# Reshaping a minibinder for NADH-quinone oxidoreductase subunit C

An exposed tryptophan on a helix marked one end of this site on NADH-quinone oxidoreductase subunit C from Bacteroidota. Beside it lay a glutamate, a hydrophobic patch and the open edge of a β-sheet. All structures and effects on binding described here were computer predictions, not measurements.

Target sequence, possibly a single domain: MIKQMEEIFRTEFSTDVLETTVLNHKRMVVKIRPAALLEIVNFLTEDRRYRFIIASGVSHPEHFEILYHLSDDTKGYILSIQVELPAEKPEIESLANLVPAANWIEREIHDLFGITFLNHPNMVPLIASGNWGPDEHPYATQGRRGIVAGSAAEGSSSGQKENSRLRNINKDL

Starting 66-residue minibinder: MDDEARILIAVIRQVLENNGIDEDDYDYKPWIYDIDEDDPDYYMLRIEIEAKDIIIVFVAPIAFDN

Modelled complex:
Amino acid sequence: MIKQMEEIFRTEFSTDVLETTVLNHKRMVVKIRPAALLEIVNFLTEDRRYRFIIASGVSHPEHFEILYHLSDDTKGYILSIQVELPAEKPEIESLANLVPAANWIEREIHDLFGITFLNHPNMVPLIASGNWGPDEHPYATQGRRGIVAGSAAEGSSSGQKENSRLRNINKDL
Amino acid sequence: MDDEARILIAVIRQVLENNGIDEDDYDYKPWIYDIDEDDPDYYMLRIEIEAKDIIIVFVAPIAFDN
Repeated sequence: MIKQMEEIFRTEFSTDVLETTVLNHKRMVVKIRPAALLEIVNFLTEDRRYRFIIASGVSHPEHFEILYHLSDDTKGYILSIQVELPAEKPEIESLANLVPAANWIEREIHDLFGITFLNHPNMVPLIASGNWGPDEHPYATQGRRGIVAGSAAEGSSSGQKENSRLRNINKDL
Repeated sequence: MDDEARILIAVIRQVLENNGIDEDDYDYKPWIYDIDEDDPDYYMLRIEIEAKDIIIVFVAPIAFDN
């Protein structure tokens, strides 16, 4: 049961864990202090053999969240590590030096939300031609008016190649 | 059904529920595009969801196997 991980977090990271939410026997969300991110992710990947899957960013009116989703593929557990960042100077350590998959993911989140990933190995601008849009962060908080503020609302104008559009990713459920 | 797709759906539903967003109360826009012109085997999946004052973005590199 993934609930056993709750006791492990309580024992190993008691001052760093702000809240745990057990969603079912295989799914749990752990809200942590942002400063503990590297230590906790290192523990999960190195000591507990969790695999980094995906990140999600949440733009609230007055703050950001990032959730880092990791899987124990042997037991089918999914742990979601949640950090909450202030709207002013949102910063978090980059995972790219621990988890190579995070490199590109963090670039996307930075571009969309304006969150700074500290010590990221490749956060230098990639575009010599300026094909990356201006220094805009369409989903930054503070007076944001929704997706229409970014070019993604139309799905065609941001300079990206559209190979396909996924809708209703899984209607089999 | 693809195991990675099942994980993605579960994560999406989990995040929506944690933010009090009903499945009928949001708009979403999925995007797939190349993440690296020098590595054509990888694509970026970006799913954008808006519900009232909350915007959620899921970002994952993916590789098509079929």

The binder's third strand paired with the target's sheet edge at Ala55, Gly57 and Ser59. Its helix lay across target Ile53, Ile54, His69 and Ile78. Binder Ile35 and Met44 rested against the tryptophan, Trp104, and binder Arg46 formed a salt bridge with target Glu108. At each step, a change was made to the incumbent, the best design so far, and compared with it.

## Step 1: W31Y

W31Y, in the binder's first strand, left computed binding about level. The tryptophan had only grazed target Gln160, whereas the smaller tyrosine rested against target Ala153. Trading one peripheral aromatic contact for another brought no evident benefit, and Trp31 stayed.

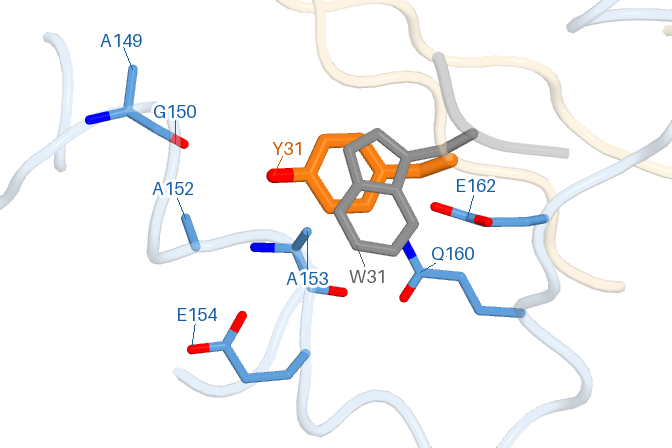
W31Y near target Ala153 and Gln160, with the old side chain gray, the new one orange and target residues blue. Each close-up shows one of several predicted models, with close polar atoms joined by dashes; the discussion ignores those that don't recur across predictions.

## Step 2: E50Q

Computed binding hardly moved with E50Q, in the second strand. Binder Glu50 had lain against target Ile147 and hydrogen-bonded to its backbone. The neutral glutamine held no steady contact, and the binder shifted position. The glutamate's interactions therefore seemed dispensable, though the incumbent was kept.

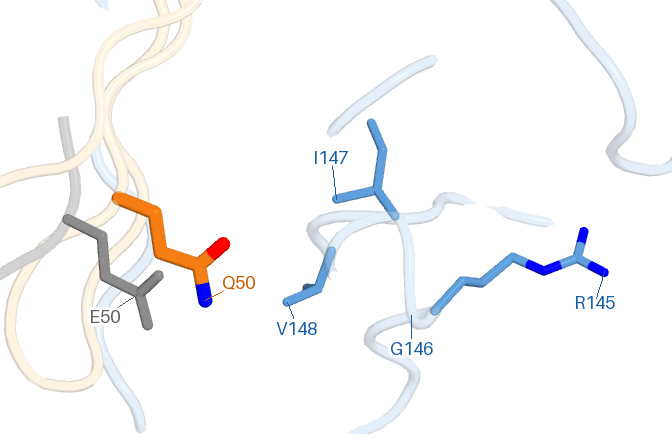
E50Q with target Arg145, Gly146, Ile147 and Val148.

## Step 3: I9V

Shortening a helix residue through I9V made little difference to computed binding. Binder Ile9 had touched Leu173, the target's last residue, while valine found no lasting partner. This contact at the chain end probably contributed little. Ile9 remained.

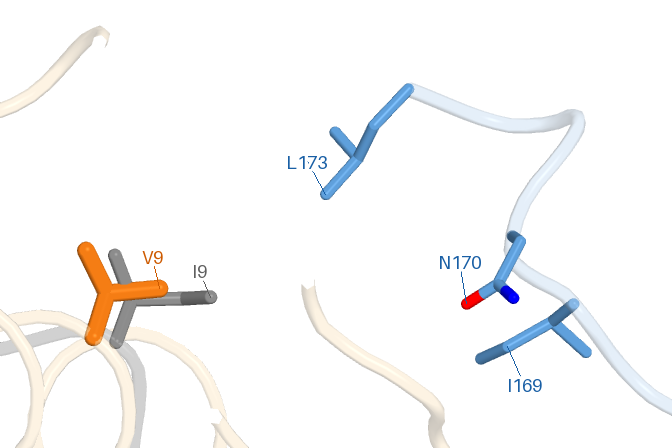
I9V beside target Ile169, Asn170 and Leu173.

## Step 4: V15M

With V15M, also in the helix, computed binding held steady. Valine had barely reached target Ser56, Val58 and His69; the longer methionine settled against target Leu67 and His69. Binder Ile9, Ile12 and Arg13 also gained contacts with the target's tail. These additions gave no clear advantage, and the change was dropped.

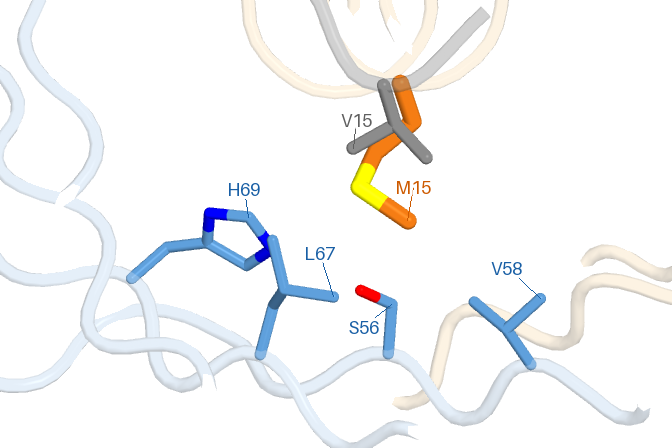
V15M among target Ser56, Val58, Leu67 and His69.

## Step 5: I55R

I55R placed a charge in the third strand, and computed binding stayed much the same. Arginine preserved the backbone hydrogen bond to target Ser59 and the contact with Tyr139, but lost the one with Arg144. The binder moved, separating its Asp53 from target Arg144 and its Val57 from target Tyr139. The surviving backbone pairing may explain the tolerance. Ile55 was retained.

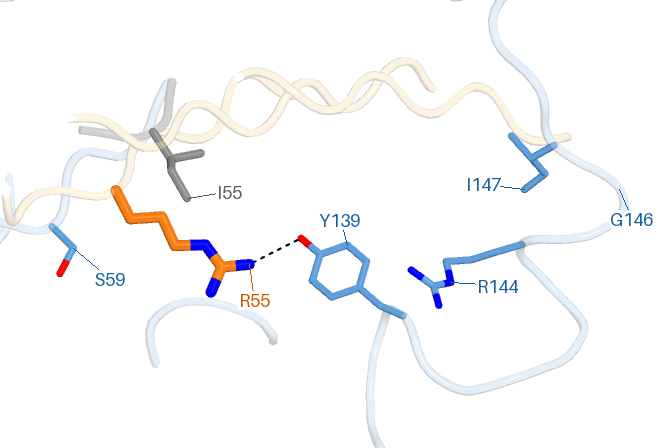
I55R with target Ser59, Tyr139 and Arg144.

## Step 6: N19Y

Computed binding went up sharply with N19Y, in the helix. Asparagine had only brushed target Val58, His60 and Glu65. Tyrosine lay against these and Leu67, and hydrogen-bonded to target Glu65 and Gln82. Its chemistry probably suited this mixed surface, with a ring to cover the hydrophobic side chains and a hydroxyl to reach the polar ones.

Further along the helix, binder Val11 gained contact with target Ile53, and binder Gln14 bonded to the backbone of target Met28 and Ile78. Binder Val59 lost its backbone bond to target Ala55, and binder Ala60 left target Ile54, but the gains apparently outweighed this. The design became the incumbent.

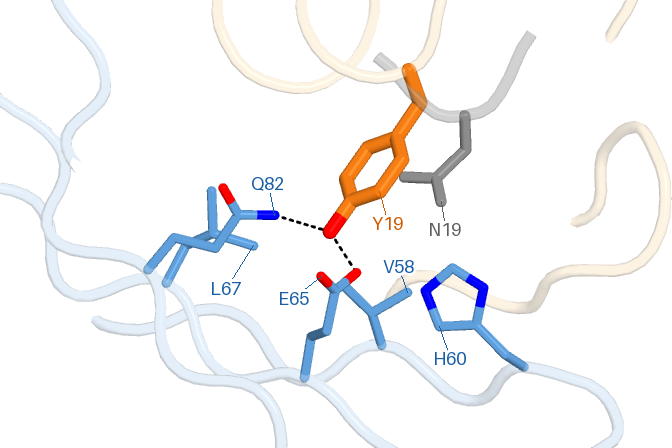
N19Y among target Val58, His60, Glu65, Leu67 and Gln82.

## Step 7: D34W

D34W, in the first strand, produced no real change in computed binding. Aspartate had skimmed target Lys161, and tryptophan made no stable contact as the binder repositioned. The large ring apparently found nowhere to settle in this polar stretch, so Asp34 stayed.

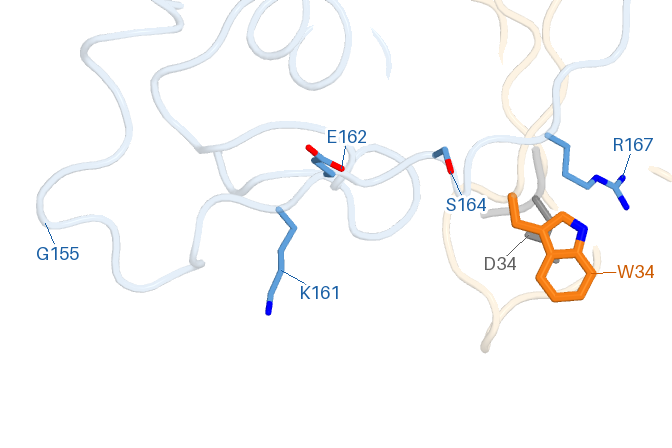
D34W near target Lys161, Glu162, Ser164 and Arg167.

## Step 8: V11M

V11M, in the helix, sent computed binding down. Methionine touched the same target residues as valine: Ile53, Ile54, His69 and Ile78. Binder Val59 recovered its backbone bond to target Ala55, while binder Val57 lost contact with target Leu112. Compact valine may already have filled the space, leaving a longer, flexible chain to disturb the fit. The change was discarded.

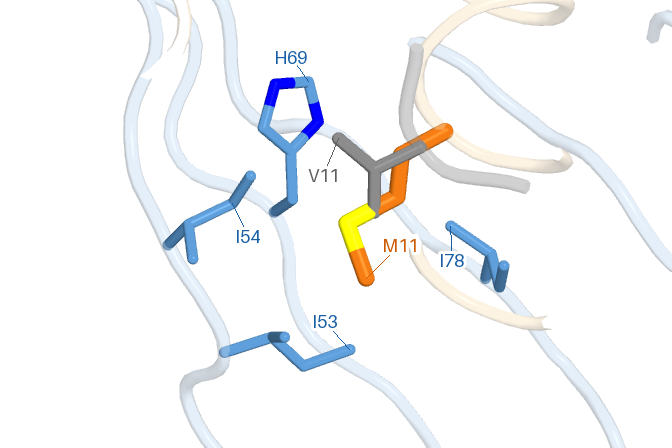
V11M against target Ile53, Ile54, His69 and Ile78.

## Step 9: A10Q

At the neighbouring helix position, A10Q left computed binding essentially unchanged. Alanine had been just within reach of target Arg27 and Ile78, and glutamine leaned on Ile78. Its amide gained no hydrogen bond, which may be why the extra reach offered little. Ala10 was kept.

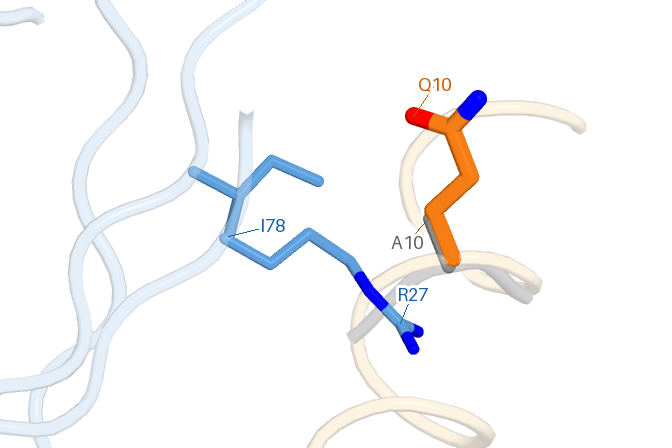
A10Q beside target Arg27 and Ile78.

## Step 10: I55L

Computed binding was similar after I55L. Like arginine earlier, leucine maintained the backbone bond to target Ser59 and the contact with Tyr139, while giving up Arg144. Binder Val57 also lost target Leu112. This third-strand position again appeared tolerant of side-chain shape, and the incumbent stood.

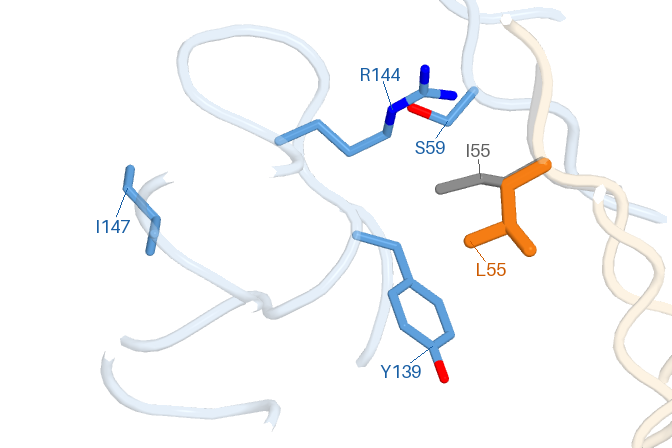
I55L with target Ser59, Tyr139, Arg144 and Ile147.

## Step 11: L45I

L45I, in the second strand, moved computed binding neither clearly up nor down. The side chain swapped target Ile169 for Leu166, one hydrophobic partner for another. Binder Ile9 also met target Asp172, and binder Phe64 met target Arg165. The exchange seemed an even one and was not carried forward.

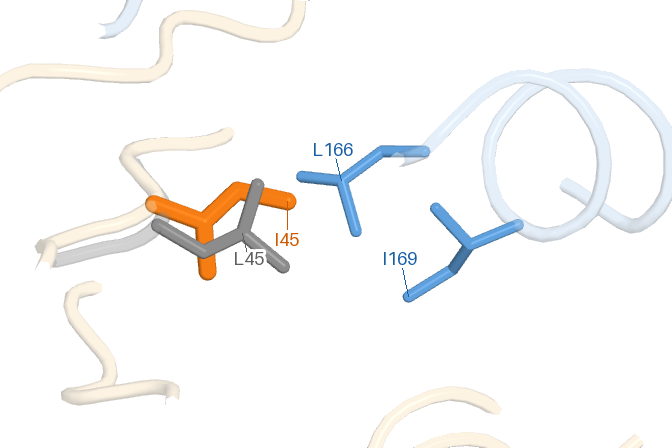
L45I near target Leu166 and Ile169.

## Step 12: P30Y

P30Y, in the first strand, took computed binding up. Proline had made only glancing contact with target Leu166, Arg167 and Ile169; tyrosine did no more with target Glu162, and the binder's placement changed. These contacts did not explain the gain. Proline lacks a backbone NH and restricts strand geometry, so removing it may have mattered more than adding the ring. This design became the incumbent.

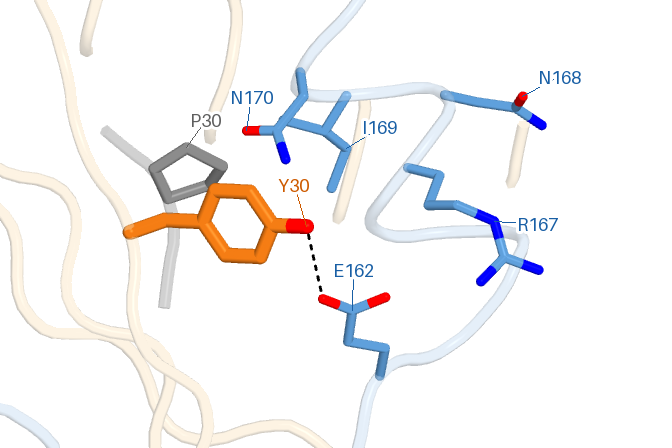
P30Y with target Glu162, Arg167, Asn168, Ile169 and Asn170.

## Step 13: I55L

Repeated on the new incumbent, I55L again left computed binding about where it was. Here isoleucine had touched target Tyr139 and bonded through its backbone to target Ser59; leucine kept only the backbone bond. The binder shifted, bringing its Tyr28 against target Arg165. Pairing with Ser59 was common to every variant at this position, and Ile55 stayed.

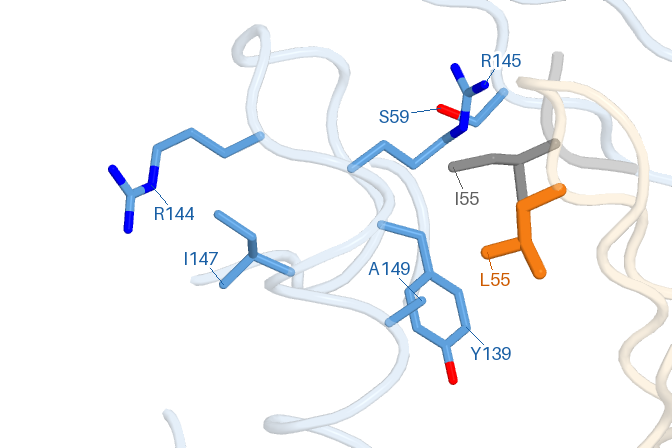
I55L near target Ser59, Tyr139, Arg144 and Arg145.

## Step 14: Y30A

Computed binding went up with Y30A. Where tyrosine had scarcely touched target Glu162, alanine nestled against target Ile169 and paired with its backbone. The alanine's backbone also hydrogen-bonded to target Asn168 and Asn170. As the binder resettled, the backbone of its Tyr28 bonded to target Asn170, and its Trp31 met target Leu166 and Arg167.

A plausible reading of all the variants was that leaving proline freed the backbone, and a small side chain then let the target's tail approach closely enough to pair. The Ala30 design took over as incumbent.

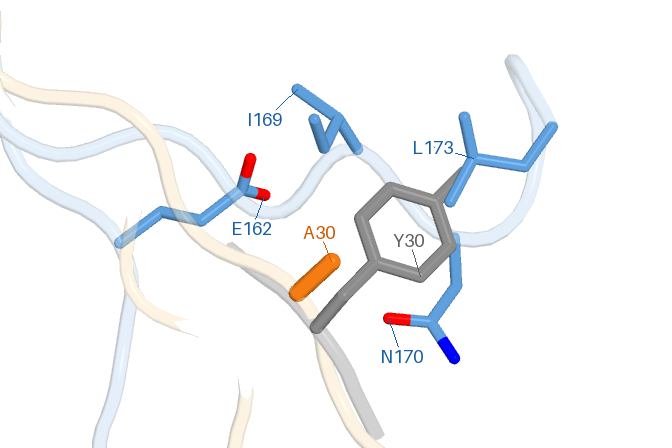
Y30A with target Glu162, Ile169, Asn170 and Leu173.

## Step 15: Y28E

After Y28E, in the same strand, computed binding went down. Tyrosine's backbone had bonded to target Asn170, but glutamate had no steady contact. Binder Ala30 lost its bonds to target Asn168 and Asn170, and binder Trp31 left target Gln160. Since the lost bond at position 28 involved the backbone, the effect was probably indirect, with tyrosine better supporting the strand's shape. Tyr28 was retained.

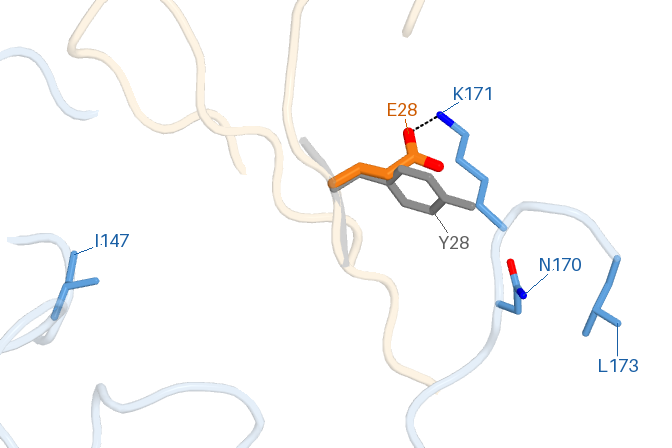
Y28E near target Ile147, Asn170, Lys171 and Leu173.

## Step 16: V59L

V59L, in the third strand, had no appreciable effect on computed binding. Leucine kept valine's contacts with target Ile105 and Glu108 and added Ile109, while binder Tyr42 and Pro61 reached target Trp104. Meanwhile, binder Tyr28, Ala30 and Trp31 lost contacts with target Asn170, Asn168 and Gln160, respectively. Gains at the target's helix may have offset losses at its tail. Val59 remained.

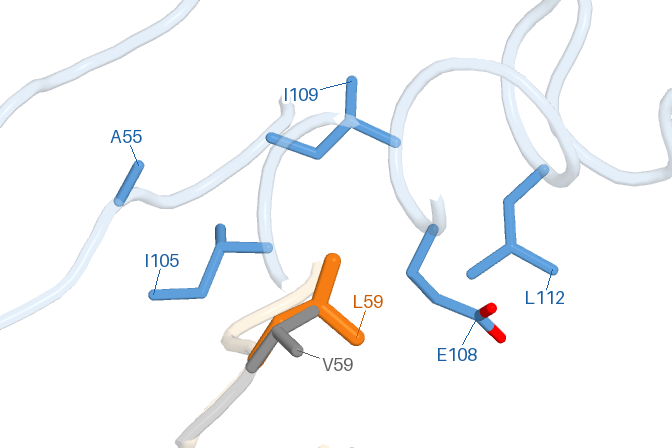
V59L against target Ile105, Glu108, Ile109 and Leu112.

## Step 17: I7L

Computed binding stayed level with I7L, in the helix. Leucine preserved the contact with target Ile53 and also reached Ile78. Either hydrophobic isomer seemed adequate for this patch, and the incumbent was unchanged.

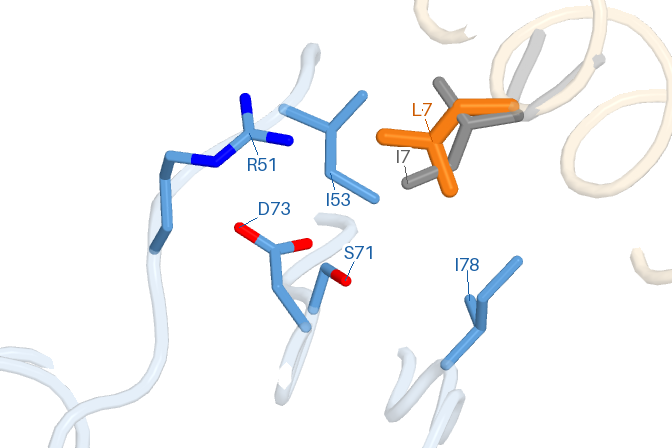
I7L beside target Arg51, Ile53 and Ile78.

## Step 18: A10S

Adding a hydroxyl through A10S did little to computed binding. Serine, like alanine, only grazed target Arg27 and Ile78. Together with the glutamine result, this suggested a permissive helix position at the rim of the interface. Ala10 stayed.

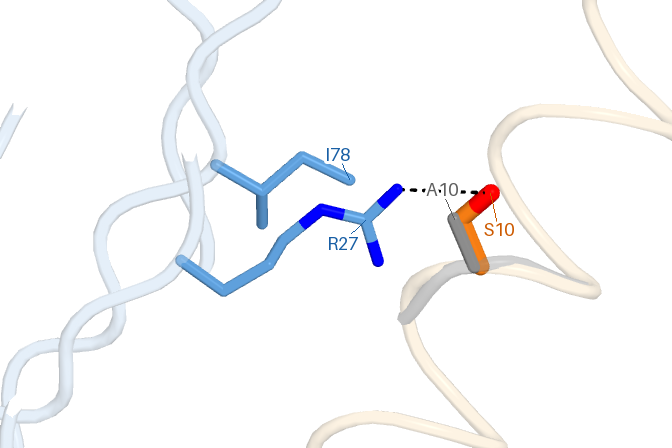
A10S next to target Arg27 and Ile78.

## Step 19: K29E

K29E reversed a charge in the first strand, with computed binding roughly unaltered. Lysine had lightly touched target Ile147, Ser151, Asn168 and Asn170. Glutamate rested on Ile147 and hydrogen-bonded to Asn168. Binder Glu48 gained a bond to target Gln160, while binder Arg46 lost target Leu112. Neither charge seemed preferred, and Lys29 was kept.

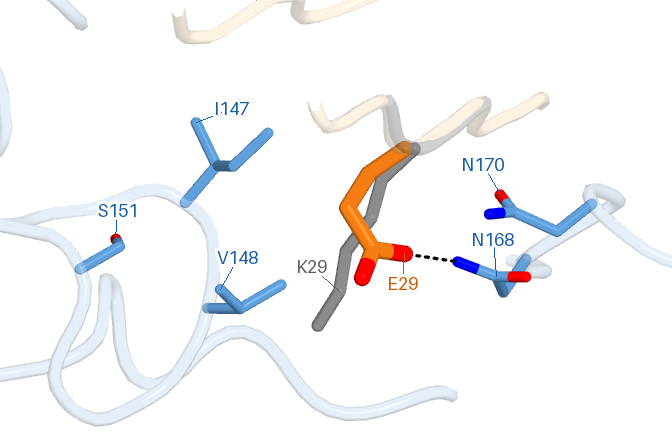
K29E among target Ile147, Val148, Ser151, Asn168 and Asn170.

## The final design

The best design came from step 14 and carried N19Y and P30A, the latter reached by way of tyrosine. Its computed binding was far above that of the starting design, and its interface was predicted with confidence.

Final sequence: MDDEARILIAVIRQVLENYGIDEDDYDYKAWIYDIDEDDPDYYMLRIEIEAKDIIIVFVAPIAFDN

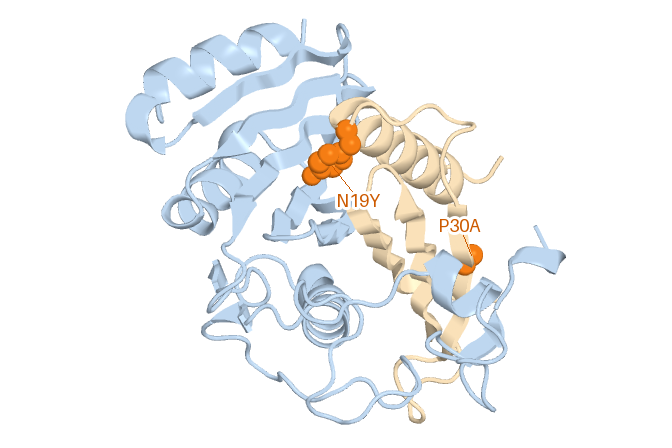
The whole final complex, with the target pale blue, the binder pale orange and side chains that differ from the start shown as orange spheres.

## What the predictions favored for this target

The modelled interface rested on backbone pairing and hydrophobic packing. Binder Ile55 and Val57 paired with target Ser59 and Gly57, and binder Ala30 and Ile32 paired with target Ile169 and Arg167. The predictions favored a small residue at binder position 30, with alanine ahead of tyrosine and both ahead of proline. They also preferred tyrosine to glutamate at nearby position 28.

On the binder's helix, the largest predicted gain came from tyrosine at position 19, covering target Val58 and Leu67 while bonding to Glu65 and Gln82. Compact valine was favored over methionine at position 11, against target Ile53, Ile54, His69 and Ile78. Either tested aliphatic residue served at binder positions 7 and 59.

Other contacts persisted but were not tested by a change. Binder Ile35 and Met44 covered target Trp104, binder Arg46 and Tyr33 engaged target Glu108, and binder Gln14 bonded to target Ser80.

The predictions argued against proline at binder position 30, methionine at 11 and glutamate at 28. Extra contacts at positions 10, 15 and 29 brought no computed benefit. What paid off most clearly in the models was a side chain matching both the greasy and polar parts of its site, and a backbone free to pair with the target.